User: The target is a short subunit dehydrogenase from Actinomycetota, or possibly one domain of it: MRALLNLVGGFASGGRLHETPIEDFESQLRLNLRPTYLITQAVLPHLLAGGGGSIVCTSSGSALKPFSGAAGYITAKAGVLALADALNAEYAKDGIRVNVILPGTIDTPANRAARPKADTSKWTPPSRIATVLRFLAETDGVRGARIPV

The starting minibinder is: MPERRTLRLRVDGQVIAEIEFEFDAASGEYIATSDDDDPLDVLSARPLSPDLPGILVLRSADGRILIAVPAQF

This is the structural model for those sequences.
Amino acid sequence: MRALLNLVGGFASGGRLHETPIEDFESQLRLNLRPTYLITQAVLPHLLAGGGGSIVCTSSGSALKPFSGAAGYITAKAGVLALADALNAEYAKDGIRVNVILPGTIDTPANRAARPKADTSKWTPPSRIATVLRFLAETDGVRGARIPV
Amino acid sequence: MPERRTLRLRVDGQVIAEIEFEFDAASGEYIATSDDDDPLDVLSARPLSPDLPGILVLRSADGRILIAVPAQF
């Protein structure tokens, strides 16, 4: 096992924090943070058996540059950054490198359909995400990176 | 009747690629049948274990790299 690409997550926006049910906040943790932990936990023994490797986690640009209406999502994605840092501290001696991609809006048919009037000129092409994922999976010595894509 | 599967590779819930596979009984793996839209250059896929169908192990086209991804057929 050379790498884990831990790509789980999903965006949901809501209203203002004081008007958002606690269940909506908790659902963002279950969608973005809990699976990041559990999938990493399941794959780690295989990376260790291989003598080390790469883990790539998926946060969001909004964890560094937040916006209104997404406190649960932003909190969960900031939690992914903290988890990646903890994994680097714990598993560095085992030859495991942990890096994080921070996507913006990905240019997909689904996102175009959800925002039919948006200017898509700055949206991230899927091919750029794939290029960065391959780079982080394969390149020794890259550790602790937070890469906006 | 080769068993066929499509993998939708998702990043943060967004589909960034679709990869088609056919099951190969000799290897026990799903072999990729289209390389045109494969940004990870995948040769084959299999589940990480029978108990974890939500994690696939992808093999690169040169056969040298095994990559785990959270995905299910």
């Amino acid at each position: 096992m050379r790498a884990l690409l831990n790509l789980v997550g999903g965006f949901a926006s809501g209203g203002r924090l004081h008007e958002t049910p606690i269940e909506d906040f908790e659902s963002q943790l279950r969608l973005n943070l809990r699976p990041t932990y559990l999938i990493t936990q399941a794959v780690l023994p295989h990376l260790l058996a291989g003598g080390g490797g790469s883990i790539v986690c998926t946060s969001s640009g909004s964890a560094l540059k937040p916006f209104s209406g997404a406190a649960g999502y932003i909190t969960a994605k900031a939690g992914v950054l903290a988890l990646a840092d903890a994994l680097n501290a714990e598993y560095a001696k085992d030859g495991i490198r942990v890096n994080v991609i921070l996507p913006g809006t990905i240019d997909t048919p689904a996102n175009r359909a959800a925002r039919p009037k948006a200017d898509t000129s700055k949206w991230t092409p899927p091919s750029r995400i794939a290029t960065v994922l391959r780079f982080l999976a394969e390149t020794d010595g890259v550790r602790g990176a937070r890469i906006p894509v | 009747m080769p068993e066929r599967r499509t993998l939708r590779l998702r990043v943060d819930g967004q589909v960034i690629a679709e990869i088609e596979f056919e099951f190969d009984a000799a290897s026990g793996e799903y072999i990729a049948t289209s390389d045109d839209d494969d940004p990870l250059d995948v040769l084959s896929a299999r589940p990480l274990s029978p108990d974890l169908p939500g994690i696939l192990v992808l093999r690169s086209a040169d056969g040298r790299i095994l990559i785990a991804v959270p995905a299910q057929f």

Where does it sit?

Advisor: Binder residues 66 to 68 pair with the target's N-terminal strand, while binder Asp12 reaches target Tyr73 and Lys77. Other contacts involve the target helices carrying Ile39 and Arg134. All structures and outcomes here are computed, not measured.

User: How does binding shift with Q14R/D41L/L66F?

Advisor: Sharply downward, by prediction. Binder Arg14 loses glutamine's hydrogen bonds to target Thr108 and Asn111, and binder Phe66 trades backbone pairing for packing against target Leu5. Binder position 41 hardly touches either way. The parent sequence, meaning the best so far, remains the starting one.

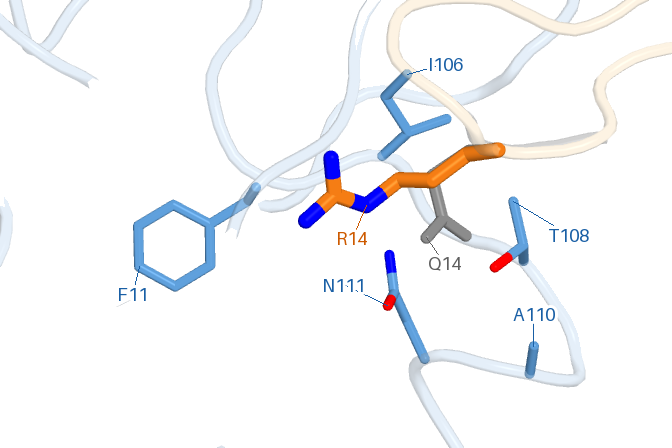
Q14R, with the old side chain gray, the new one orange, and target residues including Thr108 and Asn111 blue. These views use one predicted model apiece and draw its polar contacts as dashes; some don't hold up in repeat predictions, and the text doesn't count them.

User: Tighter or looser after I65E?

Advisor: Tighter, as modelled. Binder Glu65 still lies against target Arg2 but adds a salt bridge, a plausible source of the gain. It also pairs with target Ala3's backbone, while binder Leu66 loses its backbone bonds. This becomes the parent sequence.

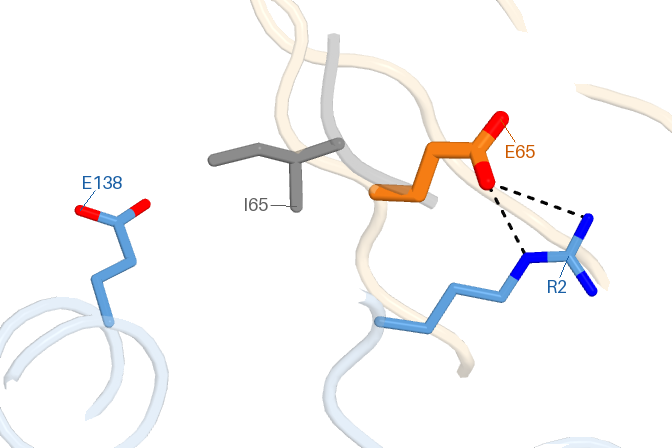
I65E beside target Arg2 and Glu138.

User: Is G13V/L40Y/S60D a help, a hindrance, or neither?

Advisor: A large predicted hindrance. Binder Val13 keeps its backbone bond, and Tyr40 stays against target Ala130. Binder Asp60 bridges to target Arg134 but approaches negatively charged Glu138. That repulsion may contribute, as may binder Asp12's lost hydrogen bonds to target Gly10 and Tyr73.

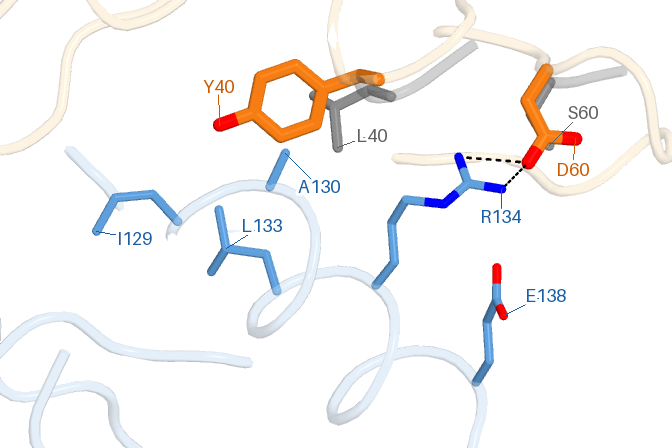
L40Y/S60D near target Ala130, Arg134 and Glu138.

User: Does L52S/R64K/L66E shift binding?

Advisor: Not appreciably in the prediction. Binder Lys64 loses arginine's salt bridge to target Glu138, and binder Ser52 only grazes target Ala42. Binder Glu66 gains a backbone bond to target Arg2, perhaps compensating. The parent sequence stands.

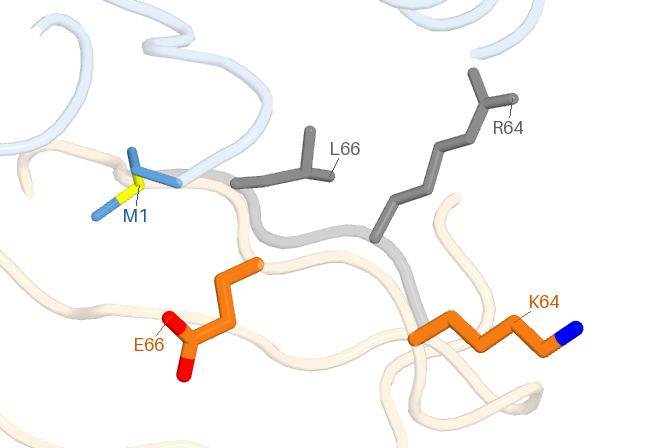
L66E/R64K near target Met1, with the old binder overlaid on the new pose.

User: Tighter or looser with V11L/L40F/R64E?

Advisor: Predicted tighter, and all three carry forward. Binder Leu11 exchanges target Ile106 and Ile129 for Thr58. Binder Phe40 adds target Leu133, and binder Glu64 swaps a salt bridge for a hydrogen bond to target Met1's backbone. Fuller hydrophobic packing may help, but no substitution is isolated.

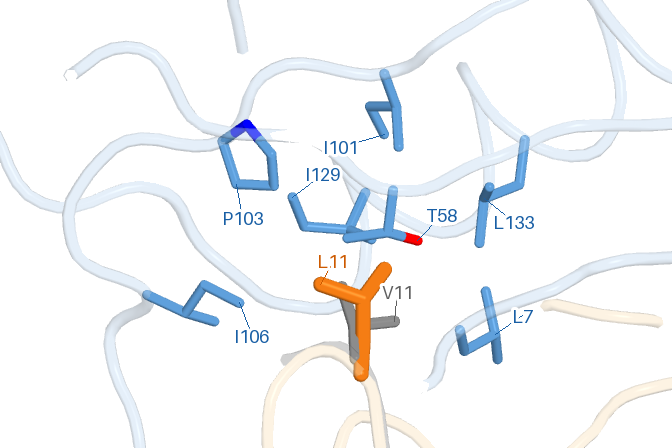
V11L among target Leu7, Thr58 and Ile106.

User: What is your verdict on E65Y/I67G/P70F?

Advisor: A predicted hindrance. Binder Tyr65 forfeits the salt bridge to target Arg2, and binder Gly67 loses backbone pairing with target Ala3 and Leu5. Flexible glycine probably loosens the strand, although binder Phe70 reaches target Ile39.

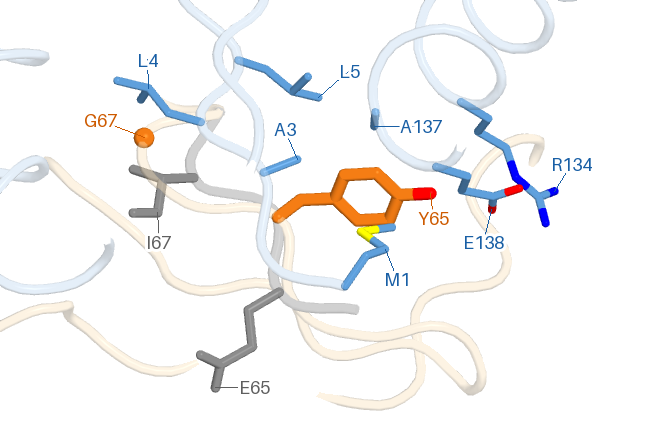
E65Y/I67G near target Met1, Ala3 and Leu5, with the old binder overlaid on the new pose.

User: How does Q14V/S60L/A61E shift things?

Advisor: Predicted binding hardly moves, so the parent sequence stays. Binder Val14 replaces hydrogen bonding with nonpolar contact at target Ile106 and Thr108, possibly an even trade. Binder Leu60 merely brushes the target, and Glu61 stays clear.

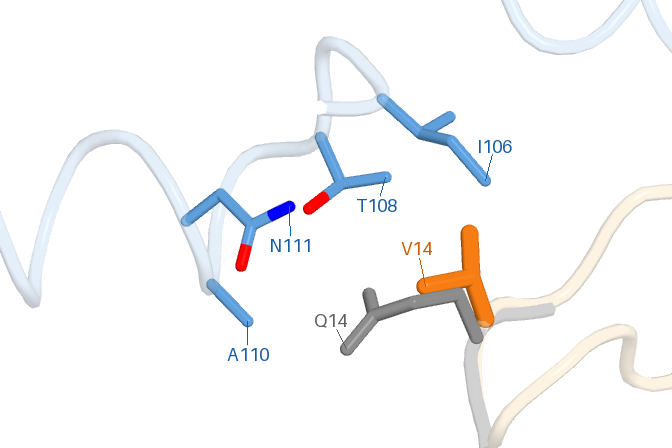
Q14V beside target Ile106, Thr108 and Asn111.

User: Tighter or looser after E64K/A68V/V69I?

Advisor: Neither, as computed. Binder Ile69 preserves valine's backbone bonds to target Leu5 and Leu7, and binder Val68 adds contact with the latter. Binder Lys64 still rests against target Met1 and Glu138 despite the charge reversal. Nothing carries forward.

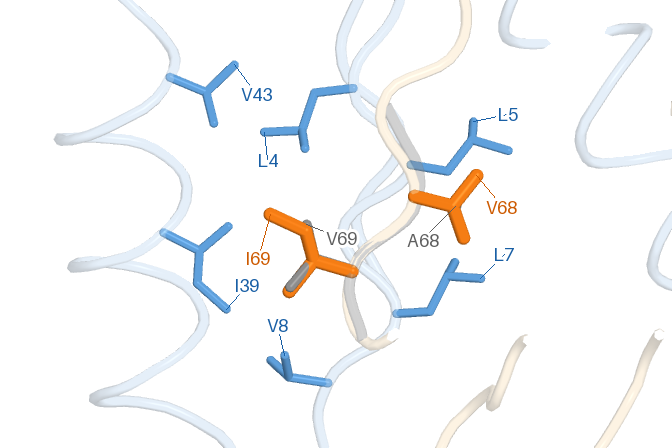
V69I/A68V near target Leu5, Leu7 and Ile39.

User: Does Q14N/D41G/V69P help or hinder?

Advisor: It is predicted to hinder. Binder Asn14 loses the hydrogen bond to target Thr108, binder Gly41 the salt bridge to target Arg134, and binder Pro69 the backbone bonds to target Leu5 and Leu7. Any of these could matter.

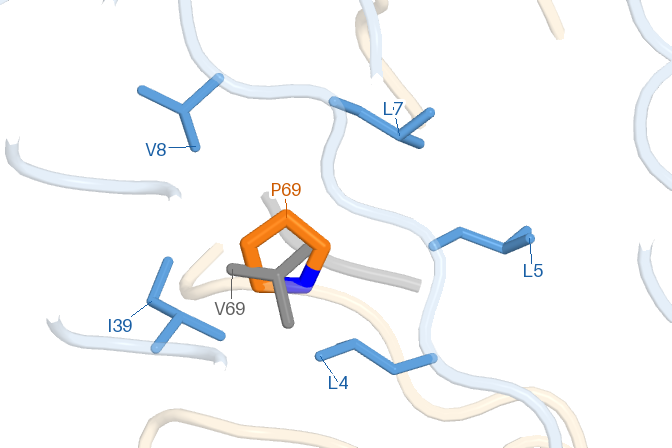
V69P beside target Leu5, Leu7 and Val8.

User: How does binding shift with V69P alone?

Advisor: Downward, by prediction, so this substitution suffices to do harm. Proline lacks a backbone amide hydrogen, which likely explains the lost pairing with target Leu5 and Leu7. Binder Asp12 also loses hydrogen bonds, suggesting the disturbance spreads.

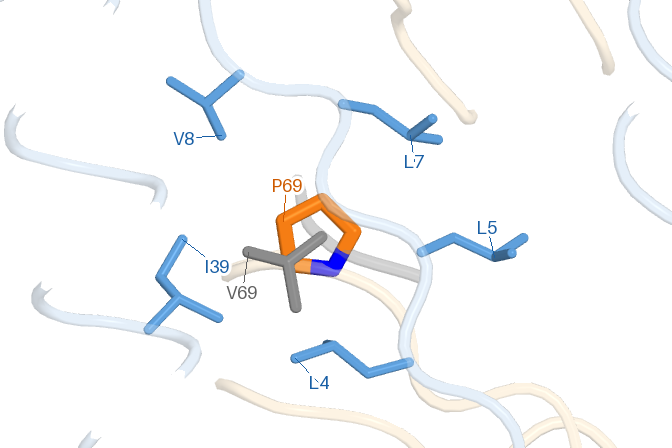
V69P alone, near target Leu5, Leu7 and Ile39.

User: Tighter or looser with R10A/V42I/S60L?

Advisor: Tighter in the prediction, making this the parent sequence. Binder Leu60 now lies against target Arg134, and binder Leu11 gains target Ile101, Pro103 and Ile106. Binder positions 10 and 42 still make little or no contact. Since S60L also appears in an earlier neutral variant, the credit is uncertain.

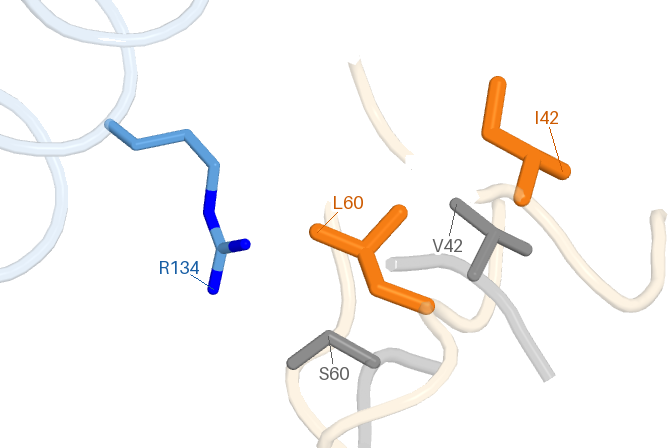
S60L/V42I with target Arg134.

User: Your verdict on D12A/Q14L/F40L?

Advisor: A major hindrance, as modelled. Binder Ala12 cannot keep aspartate's bonds to target Tyr73 and Lys77, binder Leu14 loses glutamine's hydrogen bonds, and binder Leu40 no longer reaches target Leu133. Because valine is tolerated at binder position 14, losing aspartate seems the likelier cause.

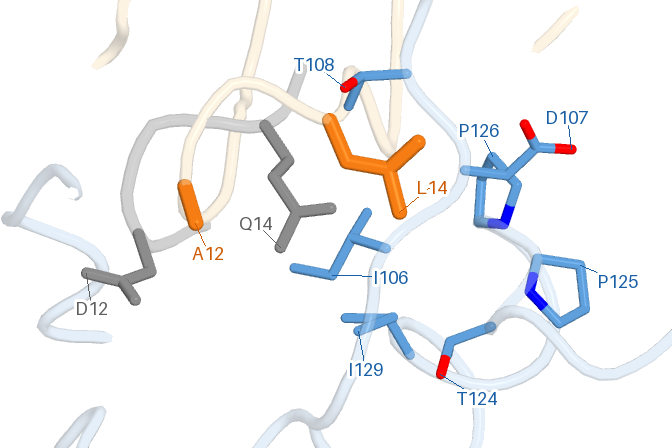
D12A/Q14L near target Ile106, Thr108 and Pro126.

User: Any shift with R46Q/L52Q/E64D?

Advisor: Essentially none is predicted. Binder Asp64 gains a salt bridge to target Arg134 but remains near like-charged Glu138. Binder Gln52 eases off target Ala42, and binder position 46 stays out of contact. The parent sequence holds.

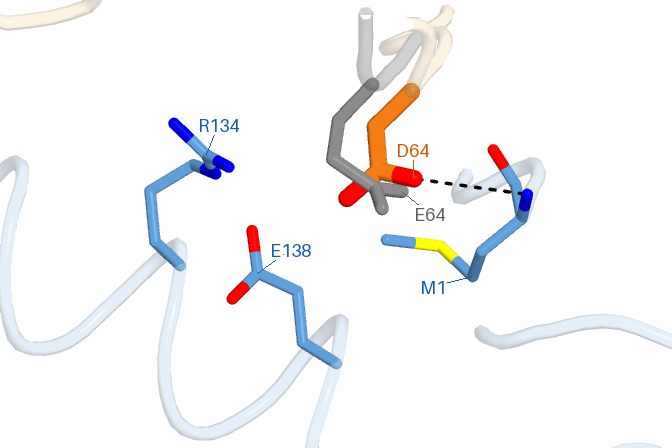
E64D among target Met1, Arg134 and Glu138.

User: Tighter or looser after Q14V/A32K/D37L?

Advisor: Neither, by prediction, so none is kept. Binder Val14 again gives up hydrogen bonds while touching target Ile106. Binder Leu37 picks up target Pro126, and binder Lys32 makes no lasting contact.

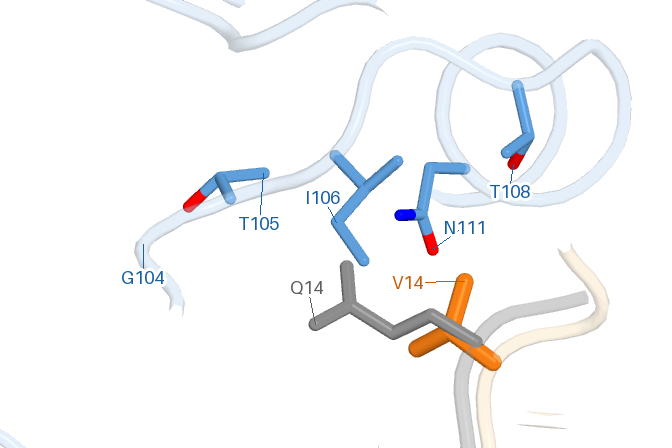
Q14V near target Gly104, Ile106 and Asn111.

User: Help, hindrance or neither for Q14N/I16Y/L52M?

Advisor: A computed hindrance. The binder's shorter Asn14 loses hydrogen bonds to target Gly104, Ile106 and Asn111, along with packing that valine retains, which may matter. Binder Tyr16 adds target Pro126, and binder Met52 moves from target Ala42 to His46.

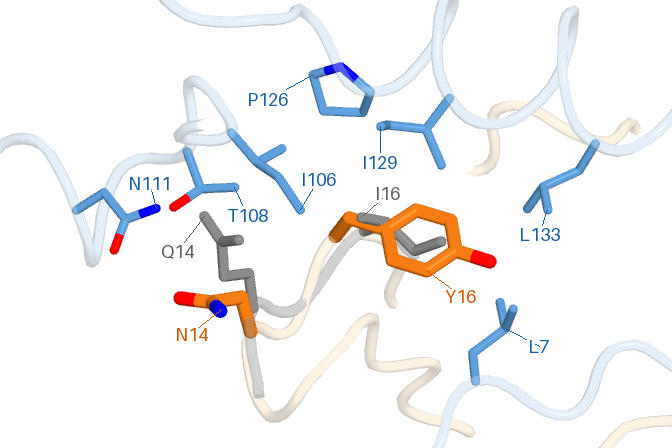
I16Y/Q14N near target Ile106, Asn111 and Pro126.

User: How does binding shift with D12Y/F40E/I55L?

Advisor: Steeply downward in the prediction. Binder Tyr12 finds new hydrogen bonds but abandons target Tyr73 and Lys77, while binder Glu40 loses phenylalanine's packing against target Ala130 and Leu133. Both plausibly mismatch their surroundings. Binder Leu55 keeps its contact with target Val43.

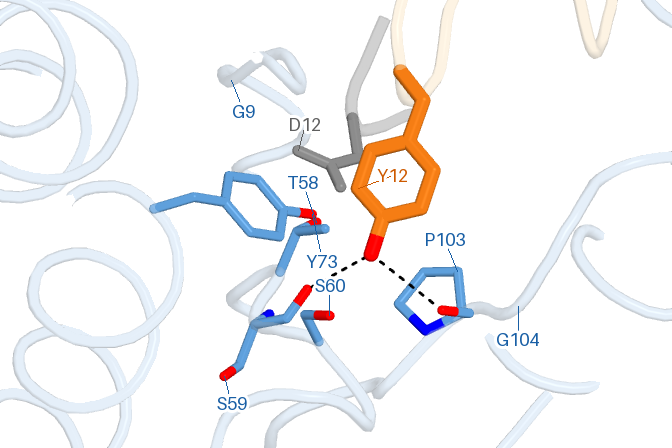
D12Y among target Ser59, Tyr73 and Pro103.

User: Tighter or looser with L11F/Q14R/A68S?

Advisor: Looser, as modelled. Binder Phe11 adds target Leu133, but binder Ile16 loses target Ile106 and Ile129, perhaps through crowding. Binder Arg14 drops glutamine's bonds to the target backbone, while binder position 68 remains peripheral.

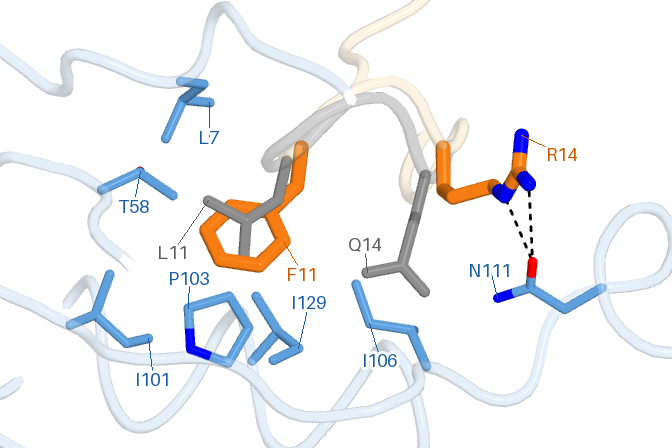
L11F/Q14R near target Leu7, Ile106 and Asn111.

User: And your verdict on L52V?

Advisor: Neither help nor hindrance is predicted. Binder Val52 loses leucine's contact with target Ala42, suggesting that contact matters little. The parent sequence is unchanged.

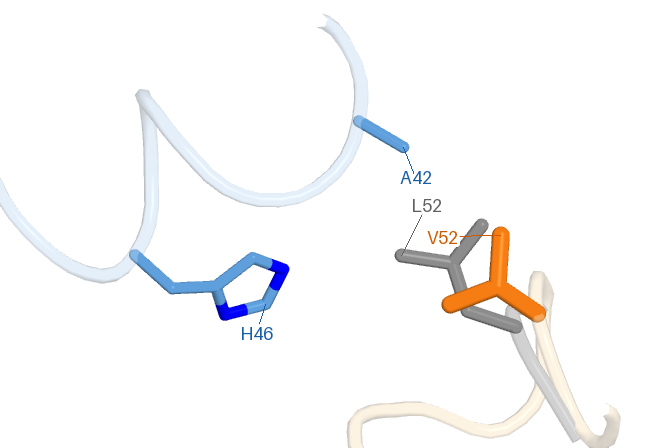
L52V near target Ala42 and His46.

User: Which design is best overall?

Advisor: The one carrying R10A/V11L/L40F/V42I/S60L/R64E/I65E, predicted to bind far better than the start, with a confidently modelled interface: MPERRTLRLALDGQVIAEIEFEFDAASGEYIATSDDDDPFDILSARPLSPDLPGILVLRLADGEELIAVPAQF

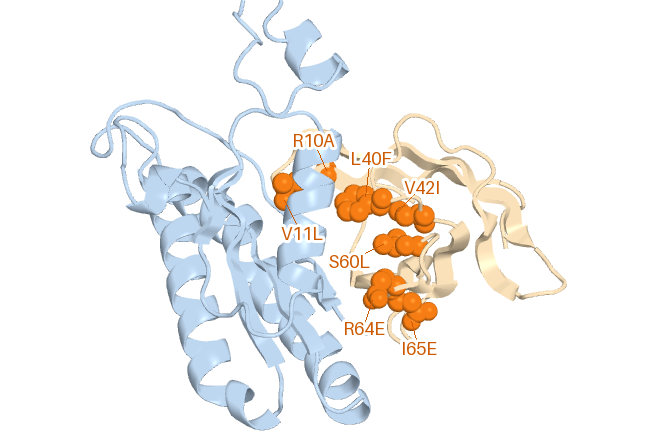
The final complex, with the target pale blue, the binder pale orange, and side chains that differ from the start as orange spheres.

User: What does this target want from a binder?

Advisor: The predictions favor aspartate at binder position 12, facing target Tyr73 and Lys77, beside a leucine at binder position 11 that fills the hydrophobic pocket around target Leu7 and Ile106. They favor binder Phe40 against target Ala130 and Leu133, although these preferences all come from combined substitutions.

Along the target's N-terminal strand, they favor binder Glu65, the only gain isolated to one substitution, and strand-friendly residues such as binder Ile67 and valine or isoleucine at 69. Binder position 14 accepts glutamine or valine, and 52 and 64 are fairly tolerant. The predictions argue against proline at binder position 69 and, less directly, against glycine at 67, glutamate at 40 or replacing Asp12.